The target is a periplasmic protein from Helicobacter, possibly a single domain of it.

Target sequence: MKTQFFLCVFVASVALYADHFGRFLENIYDELQMLNLSKEQEVALKGIIKNHHKFLRQWYSDSLANSEKMMKNFADSTLKNNTPEIARDKSLAIDKIDAEHRFMMSVYEILDANQRRIFSAKIKAKNKENKKLNKDRGFVKYRE

Starting binder sequence: DVNLKAARADIRELESIAFAASQGGDPEELKRRALRVLDMEEENFDVDASEIRQALDDLDPSDGSEVRRILSM

In silico complex, binder last:
């Protein structure tokens, strides 16, 4: 009971902080819809999306498997053997940050100069709108 | 045209399935959600999910963590 309750509170806190960048990346798809992409750009984008989503499937699986092992170690009343799981968790976090940045850069690279200018302006406007909504609502943990 | 609405939905559903699996969600529901994700990825992103789909079809889902693992294949 106590271990399960503590883990649920911890997971909820991490999800709130981690969601900000991930939610931003998910919303760039809306901004891409407004660009007049060529057929060649659409093929390239489809490949970029496919590869990134494959990474995410793998990352979610690995991250949750590692978290389950850590939770099992806590339930076993021994904390001596969590060092490998902690190192793995840090490595997975770095991998996701790198992958998200690489995804964004890959998307940006397939755009021409005019598309990049429009895309950047839309991202800037969206980010400013999101900051205002978060400030008005306090903590970001419920739907809009 | 690439279906960007489907791309956004795919990412959100993958995260949601993984979270539900970690919280002990209903394995049969998680399997159905996973199959719908694979349908969408095959339709929109040229994913060949035949091996993953076969693994899900063969799974007796007593534990949602197996659904999560199969999706990462």
């Amino acid at each position: 009971m106590k271990t399960q309750f503590f883990l649920c509170v911890f997971v909820a806190s991490v999800a709130l902080y981690a969601d900000h960048f991930g939610r931003f990346l998910e919303n760039i798809y809306d901004e891409l819809q407004m660009l007049n992409l060529s057929k060649e750009q659409e093929v390239a984008l489809k490949g970029i999306i496919k590869n990134h989503h494959k990474f995410l499937r793998q990352w979610y699986s690995d991250s949750l498997a590692n978290s389950e092992k850590m939770m099992k170690n806590f339930a076993d009343s021994t904390l001596k053997n969590n060092t490998p799981e902690i190192a793995r968790d840090k490595s997975l976090a770095i991998d996701k940050i790198d992958a998200e940045h690489r995804f964004m850069m890959s998307v940006y690279e397939i755009l021409d100069a005019n598309q990049r200018r429009i895309f950047s302006a839309k991202i800037k406007a969206k980010n400013k709108e999101n900051k205002k909504l978060n400030k008005d609502r306090g903590f970001v943990k419920y739907r809009e | 045209d690439v279906n960007l609405k489907a791309a956004r939905a795919d990412i959100r559903e993958l995260e949601s399935i993984a979270f539900a699996a970690s919280q002990g969600g209903d394995p049969e529901e998680l399997k159905r959600r996973a199959l719908r994700v694979l349908d969408m990825e095959e339709e929109n992103f040229d994913v060949d999910a035949s091996e993953i789909r076969q693994a899900l079809d063969d799974l007796d889902p007593s534990d949602g963590s197996e659904v999560r693992r199969i999706l990462s294949m």

All structures and outcomes described here are computed predictions, and none comes from an experiment.

## Mutant 1: D10I

The binder swaps D to I at position 10, in helix 1, and predicted affinity rises. D10 both hydrogen-bonds to and rests against target H53, while I10 keeps only the packing. Binder L14, A18 and F45 also gain contact with target Y60, L64 and H53, respectively. A nonpolar side chain may suit this side of the histidine ring better than a charged one. This mutant becomes the baseline.

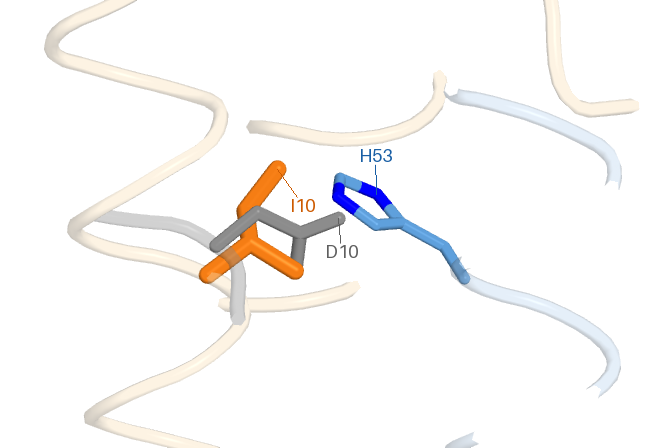
D to I at binder position 10 beside target H53, with the old side chain gray, the new one orange and target residues blue. These views use one predicted model apiece and draw its polar contacts as dashes; some don't hold up in repeat predictions, and the text doesn't count them.

## Mutant 2: I10Q

With I to Q at position 10, predicted affinity falls sharply. The mutant has no reliable modelled placement, so its contacts cannot explain the result. Replacing the hydrocarbon against target H53 with a flexible polar amide is a plausible cause. I10 stays.

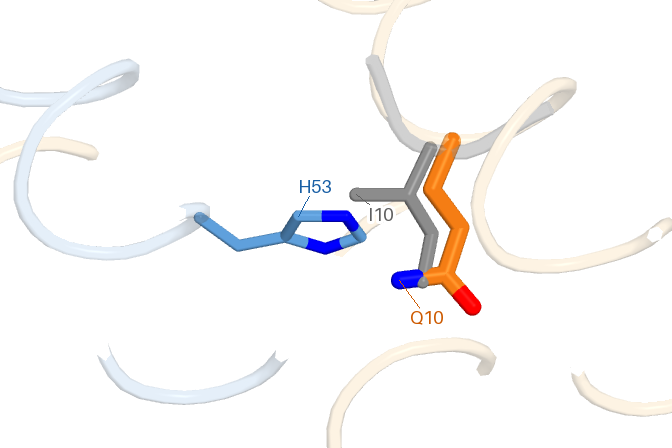
I to Q at binder position 10, with target H53.

## Mutant 3: I11E

Swapping I to E at position 11, in helix 1, raises predicted affinity. I11 lies against target Y29, H53 and L56. E11 preserves that packing and adds hydrogen bonds to Y29 and H53, while binder D46 gains a salt bridge to target K46. Glutamate probably fits because its carbon stem can pack while its carboxylate accepts hydrogen bonds. The baseline now carries I10 and E11.

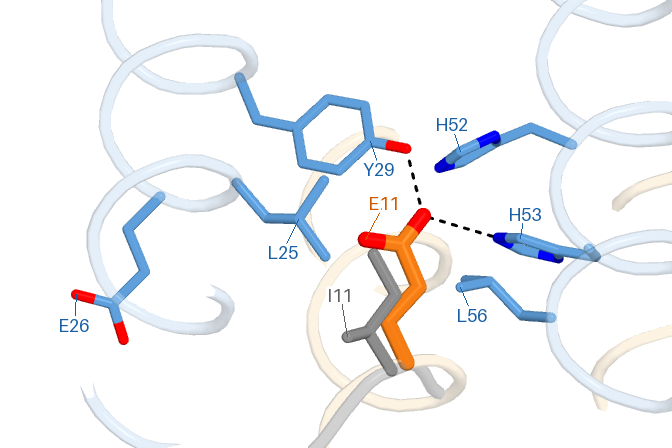
I to E at binder position 11, among target Y29, H53 and L56.

## Mutant 4: E11K

The swap E to K at position 11 lowers predicted affinity. K11 still touches target L56 and forms a salt bridge with target E100, but gives up the packing and hydrogen bonds with target Y29 and H53. The new ion pair apparently does not repay that loss, and E11 is kept.

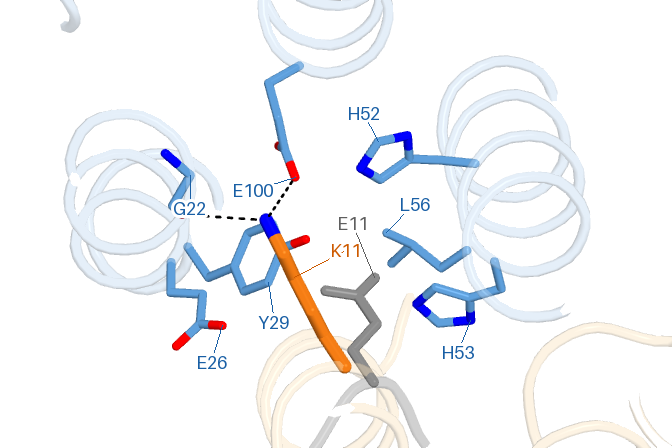
E to K at binder position 11, with target Y29, H53, L56 and E100.

## Mutant 5: E11F

For E to F at position 11, predicted affinity falls. The ring settles against target G22, L25 and L56, losing Y29 and H53, and binder R68 loses contact with target S61. Hydrophobic bulk seems a poor substitute for glutamate's hydrogen bonds. The baseline stands.

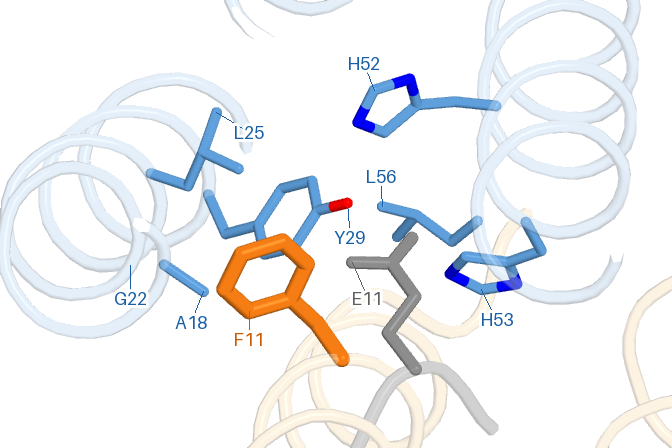
E to F at binder position 11, near target G22, L25, Y29, H53 and L56.

## Mutant 6: A7E

This mutant carries A to E at position 7, in helix 1, and its predicted affinity falls. E7 retains alanine's packing against target Y29 and I49 and hydrogen-bonds to target Y29 and H53. Binder E11, however, loses its hydrogen bond to H53 and its packing against both rings, and now sits near the like charge of target E100. The glutamates, a helical turn apart, appear to compete for the same partners. A7 stays.

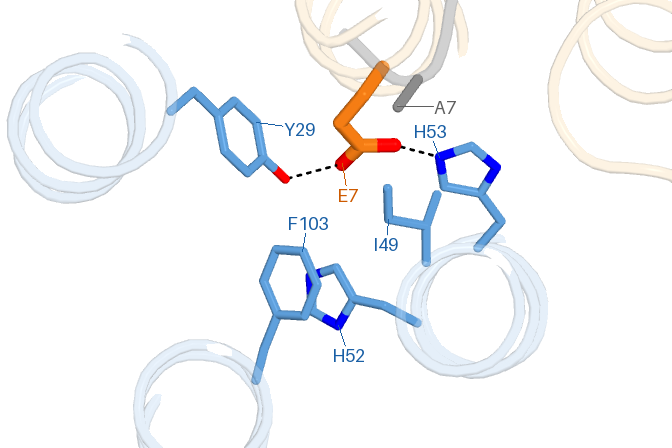
A to E at binder position 7, with target Y29, I49 and H53.

## Mutant 7: A7Y

Predicted affinity falls steeply on swapping A to Y at position 7. Alanine tucks against target Y29 and I49, whereas the tyrosine mutant cannot be placed with confidence. The ring may be too large for the space, though there are no dependable contacts to confirm this. The swap is dropped.

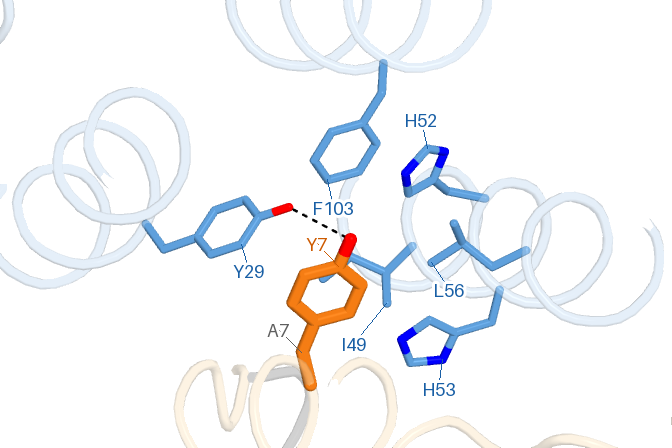
A to Y at binder position 7, near target Y29, I49, H52 and H53.

## Mutant 8: E11L

With E to L at position 11, predicted affinity falls. Leucine only grazes target E26, Y29, H53 and L56, and its side chain cannot hydrogen-bond. Since isoleucine, lysine and phenylalanine also trail glutamate, the site seems to favor a hydrogen-bond acceptor that reaches Y29 and H53. E11 remains.

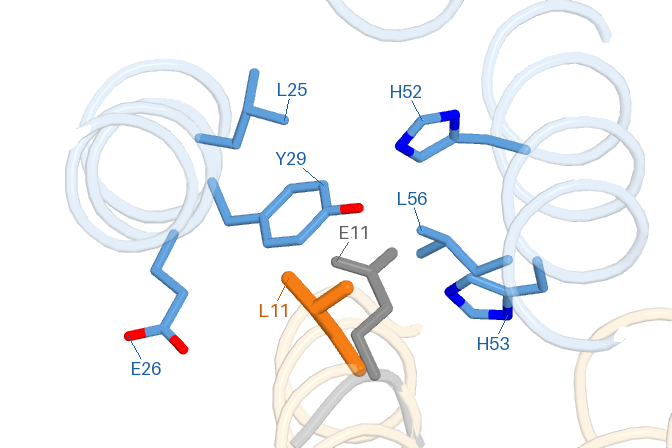
E to L at binder position 11, among target E26, Y29, H53 and L56.

## Mutant 9: E41F

In helix 2, E to F at position 41 brings a large fall in predicted affinity. In the baseline, E41 forms a salt bridge with target R57 and both touches and hydrogen-bonds to target H53. The mutant yields no trustworthy bound arrangement, so the cause is uncertain, but a phenyl ring could supply neither the salt bridge nor the hydrogen bond. E41 is retained.

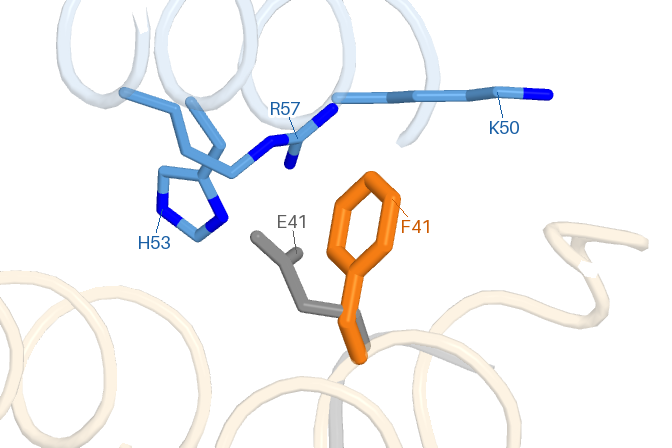
E to F at binder position 41, with the mutant laid onto the baseline's pose beside target K50, H53 and R57.

## Mutant 10: R68K

Swapping R to K at position 68, in helix 4, leaves predicted affinity about level. Lysine keeps the salt bridge to target E68 but loses arginine's packing against target S61 and L64. The binder also shifts, and its E41 loses its hydrogen bond and packing with target H53. The contacts do not explain why these losses cost so little. The baseline is unchanged.

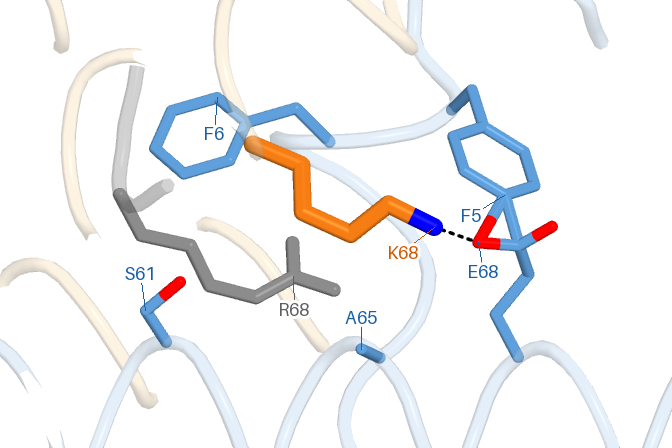
R to K at binder position 68, with the old binder laid onto the new pose near target S61, A65 and E68.

## Mutant 11: R69E

Predicted affinity holds roughly steady with R to E at position 69, in helix 4. Either side chain only brushes target S61, which may be why reversing the charge matters little. Here too the binder moves, and its E41 loses hold of target H53. R69 stays.

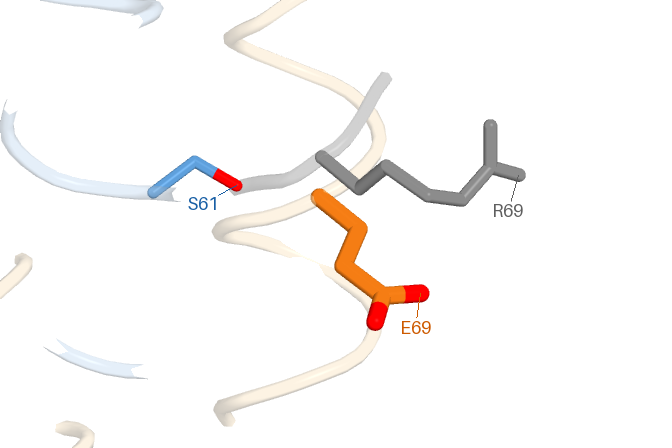
R to E at binder position 69, beside target S61.

## Mutant 12: S22N

The swap S to N at position 22, in helix 1, makes little difference to predicted affinity. Serine hardly reaches target L64, while the longer asparagine rests against it. That added contact seems too peripheral to matter, and the baseline keeps S22.

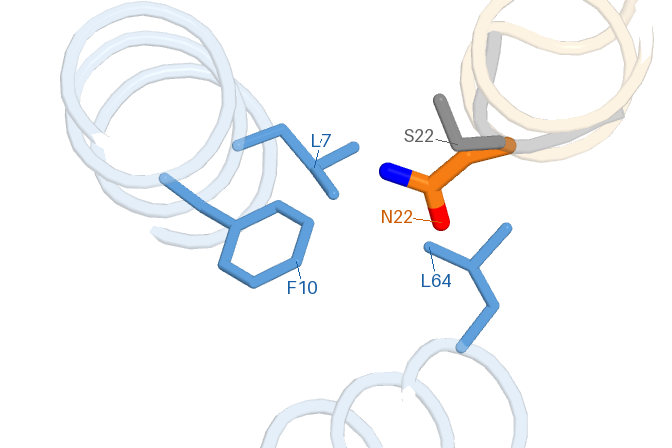
S to N at binder position 22, with target L7, F10 and L64.

## Mutant 13: S22I

With S to I at position 22, predicted affinity is essentially unchanged. Isoleucine lies against target V11 and L64, where serine only skims L64. Even this hydrophobic match brings no clear gain, suggesting that the position contributes little. The swap is not carried forward.

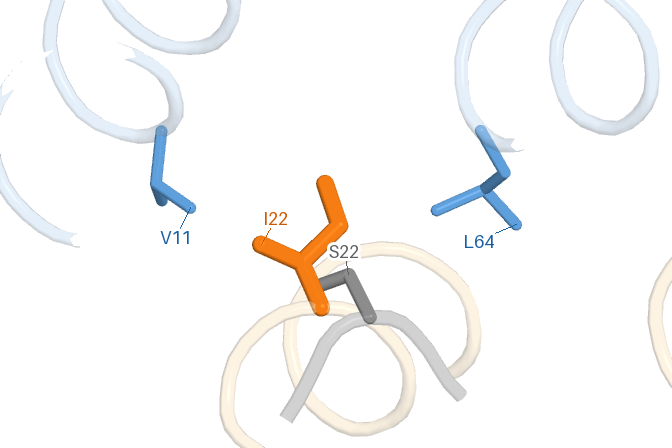
S to I at binder position 22, with target V11 and L64.

## Mutant 14: R68V

On swapping R to V at position 68, predicted affinity rises sharply. Valine gives up the salt bridge to target E68, keeps the packing against target S61 and L64, and adds target Y60. Binder D46 also loses its salt bridge to target K46. A compact nonpolar side chain probably fits the Y60 and L64 surface better than arginine or lysine, whose flexible, charged side chains are costly to immobilize and strip of water. V68 joins I10 and E11 in the baseline.

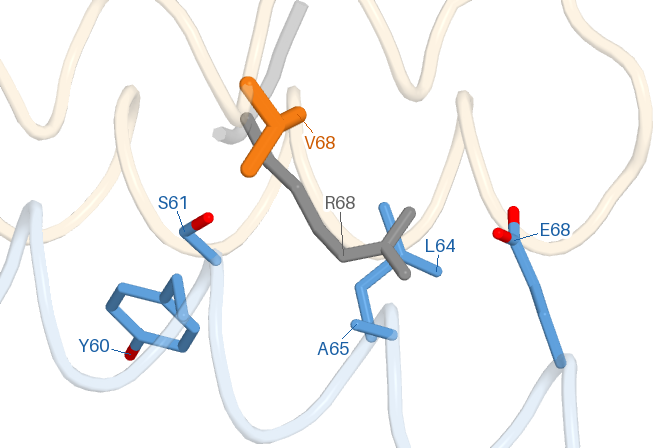
R to V at binder position 68, among target Y60, S61, L64 and E68.

## Mutant 15: R8K

In helix 1, R to K at position 8 leaves predicted affinity about the same. Lysine preserves the salt bridge to target D30 and the packing against target E26, and adds contact with target Y29. Either positive side chain appears able to serve this acidic patch. R8 stays.

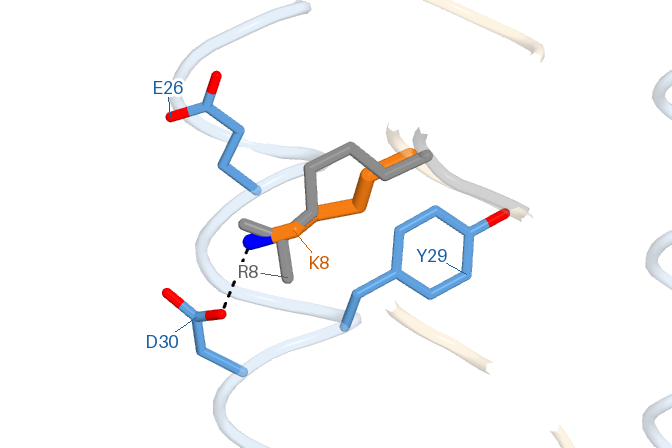
R to K at binder position 8, with target E26, Y29 and D30.

## Mutant 16: V2I

Predicted affinity barely moves with V to I at position 2, in the binder's N-terminal loop. Both residues sit against target E42, L45 and K46, so the extra carbon finds no new partner. The baseline keeps V2.

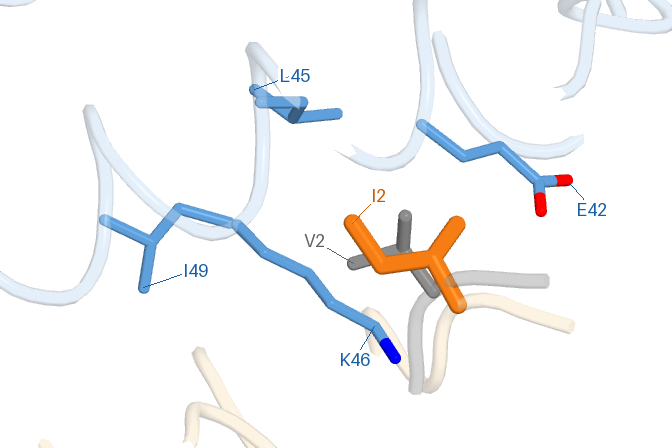
V to I at binder position 2, near target E42, L45, K46 and I49.

## The resulting design

The best design overall is mutant 14, which combines D to I at position 10, I to E at position 11 and R to V at position 68. Its predicted affinity is far above that of the start, and its interface is modelled with confidence.

Final binder sequence: DVNLKAARAIERELESIAFAASQGGDPEELKRRALRVLDMEEENFDVDASEIRQALDDLDPSDGSEVVRILSM

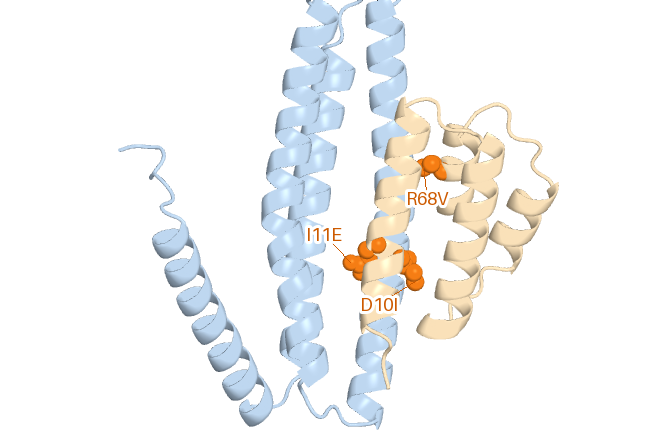
The whole final complex, with the target pale blue, the binder pale orange and the side chains that differ from the start as orange spheres.

## What this target wants from a binder

The predictions favor a binder whose helix 1 closely matches the surface around target Y29 and H53. That means a small alanine at position 7, a nonpolar isoleucine at 10, and a glutamate at 11 that hydrogen-bonds to both rings. On helix 4, they favor compact, hydrophobic valine at 68 against target Y60 and L64, even at the price of a salt bridge.

On helix 2, glutamate at 41 is strongly preferred to phenylalanine. Its pairing with target R57 may matter more than its contacts with H53, which other mutants lose at little predicted cost. Position 8 accepts arginine or lysine opposite target D30, though no uncharged residue is tested there. Positions 2, 22 and 69 tolerate the swaps tried without clear benefit.

The predictions argue against aromatic bulk at binder positions 7, 11 and 41, glutamine at 10, a positive or purely hydrophobic residue at 11, and a glutamate at 7 that competes with E11 for its partners.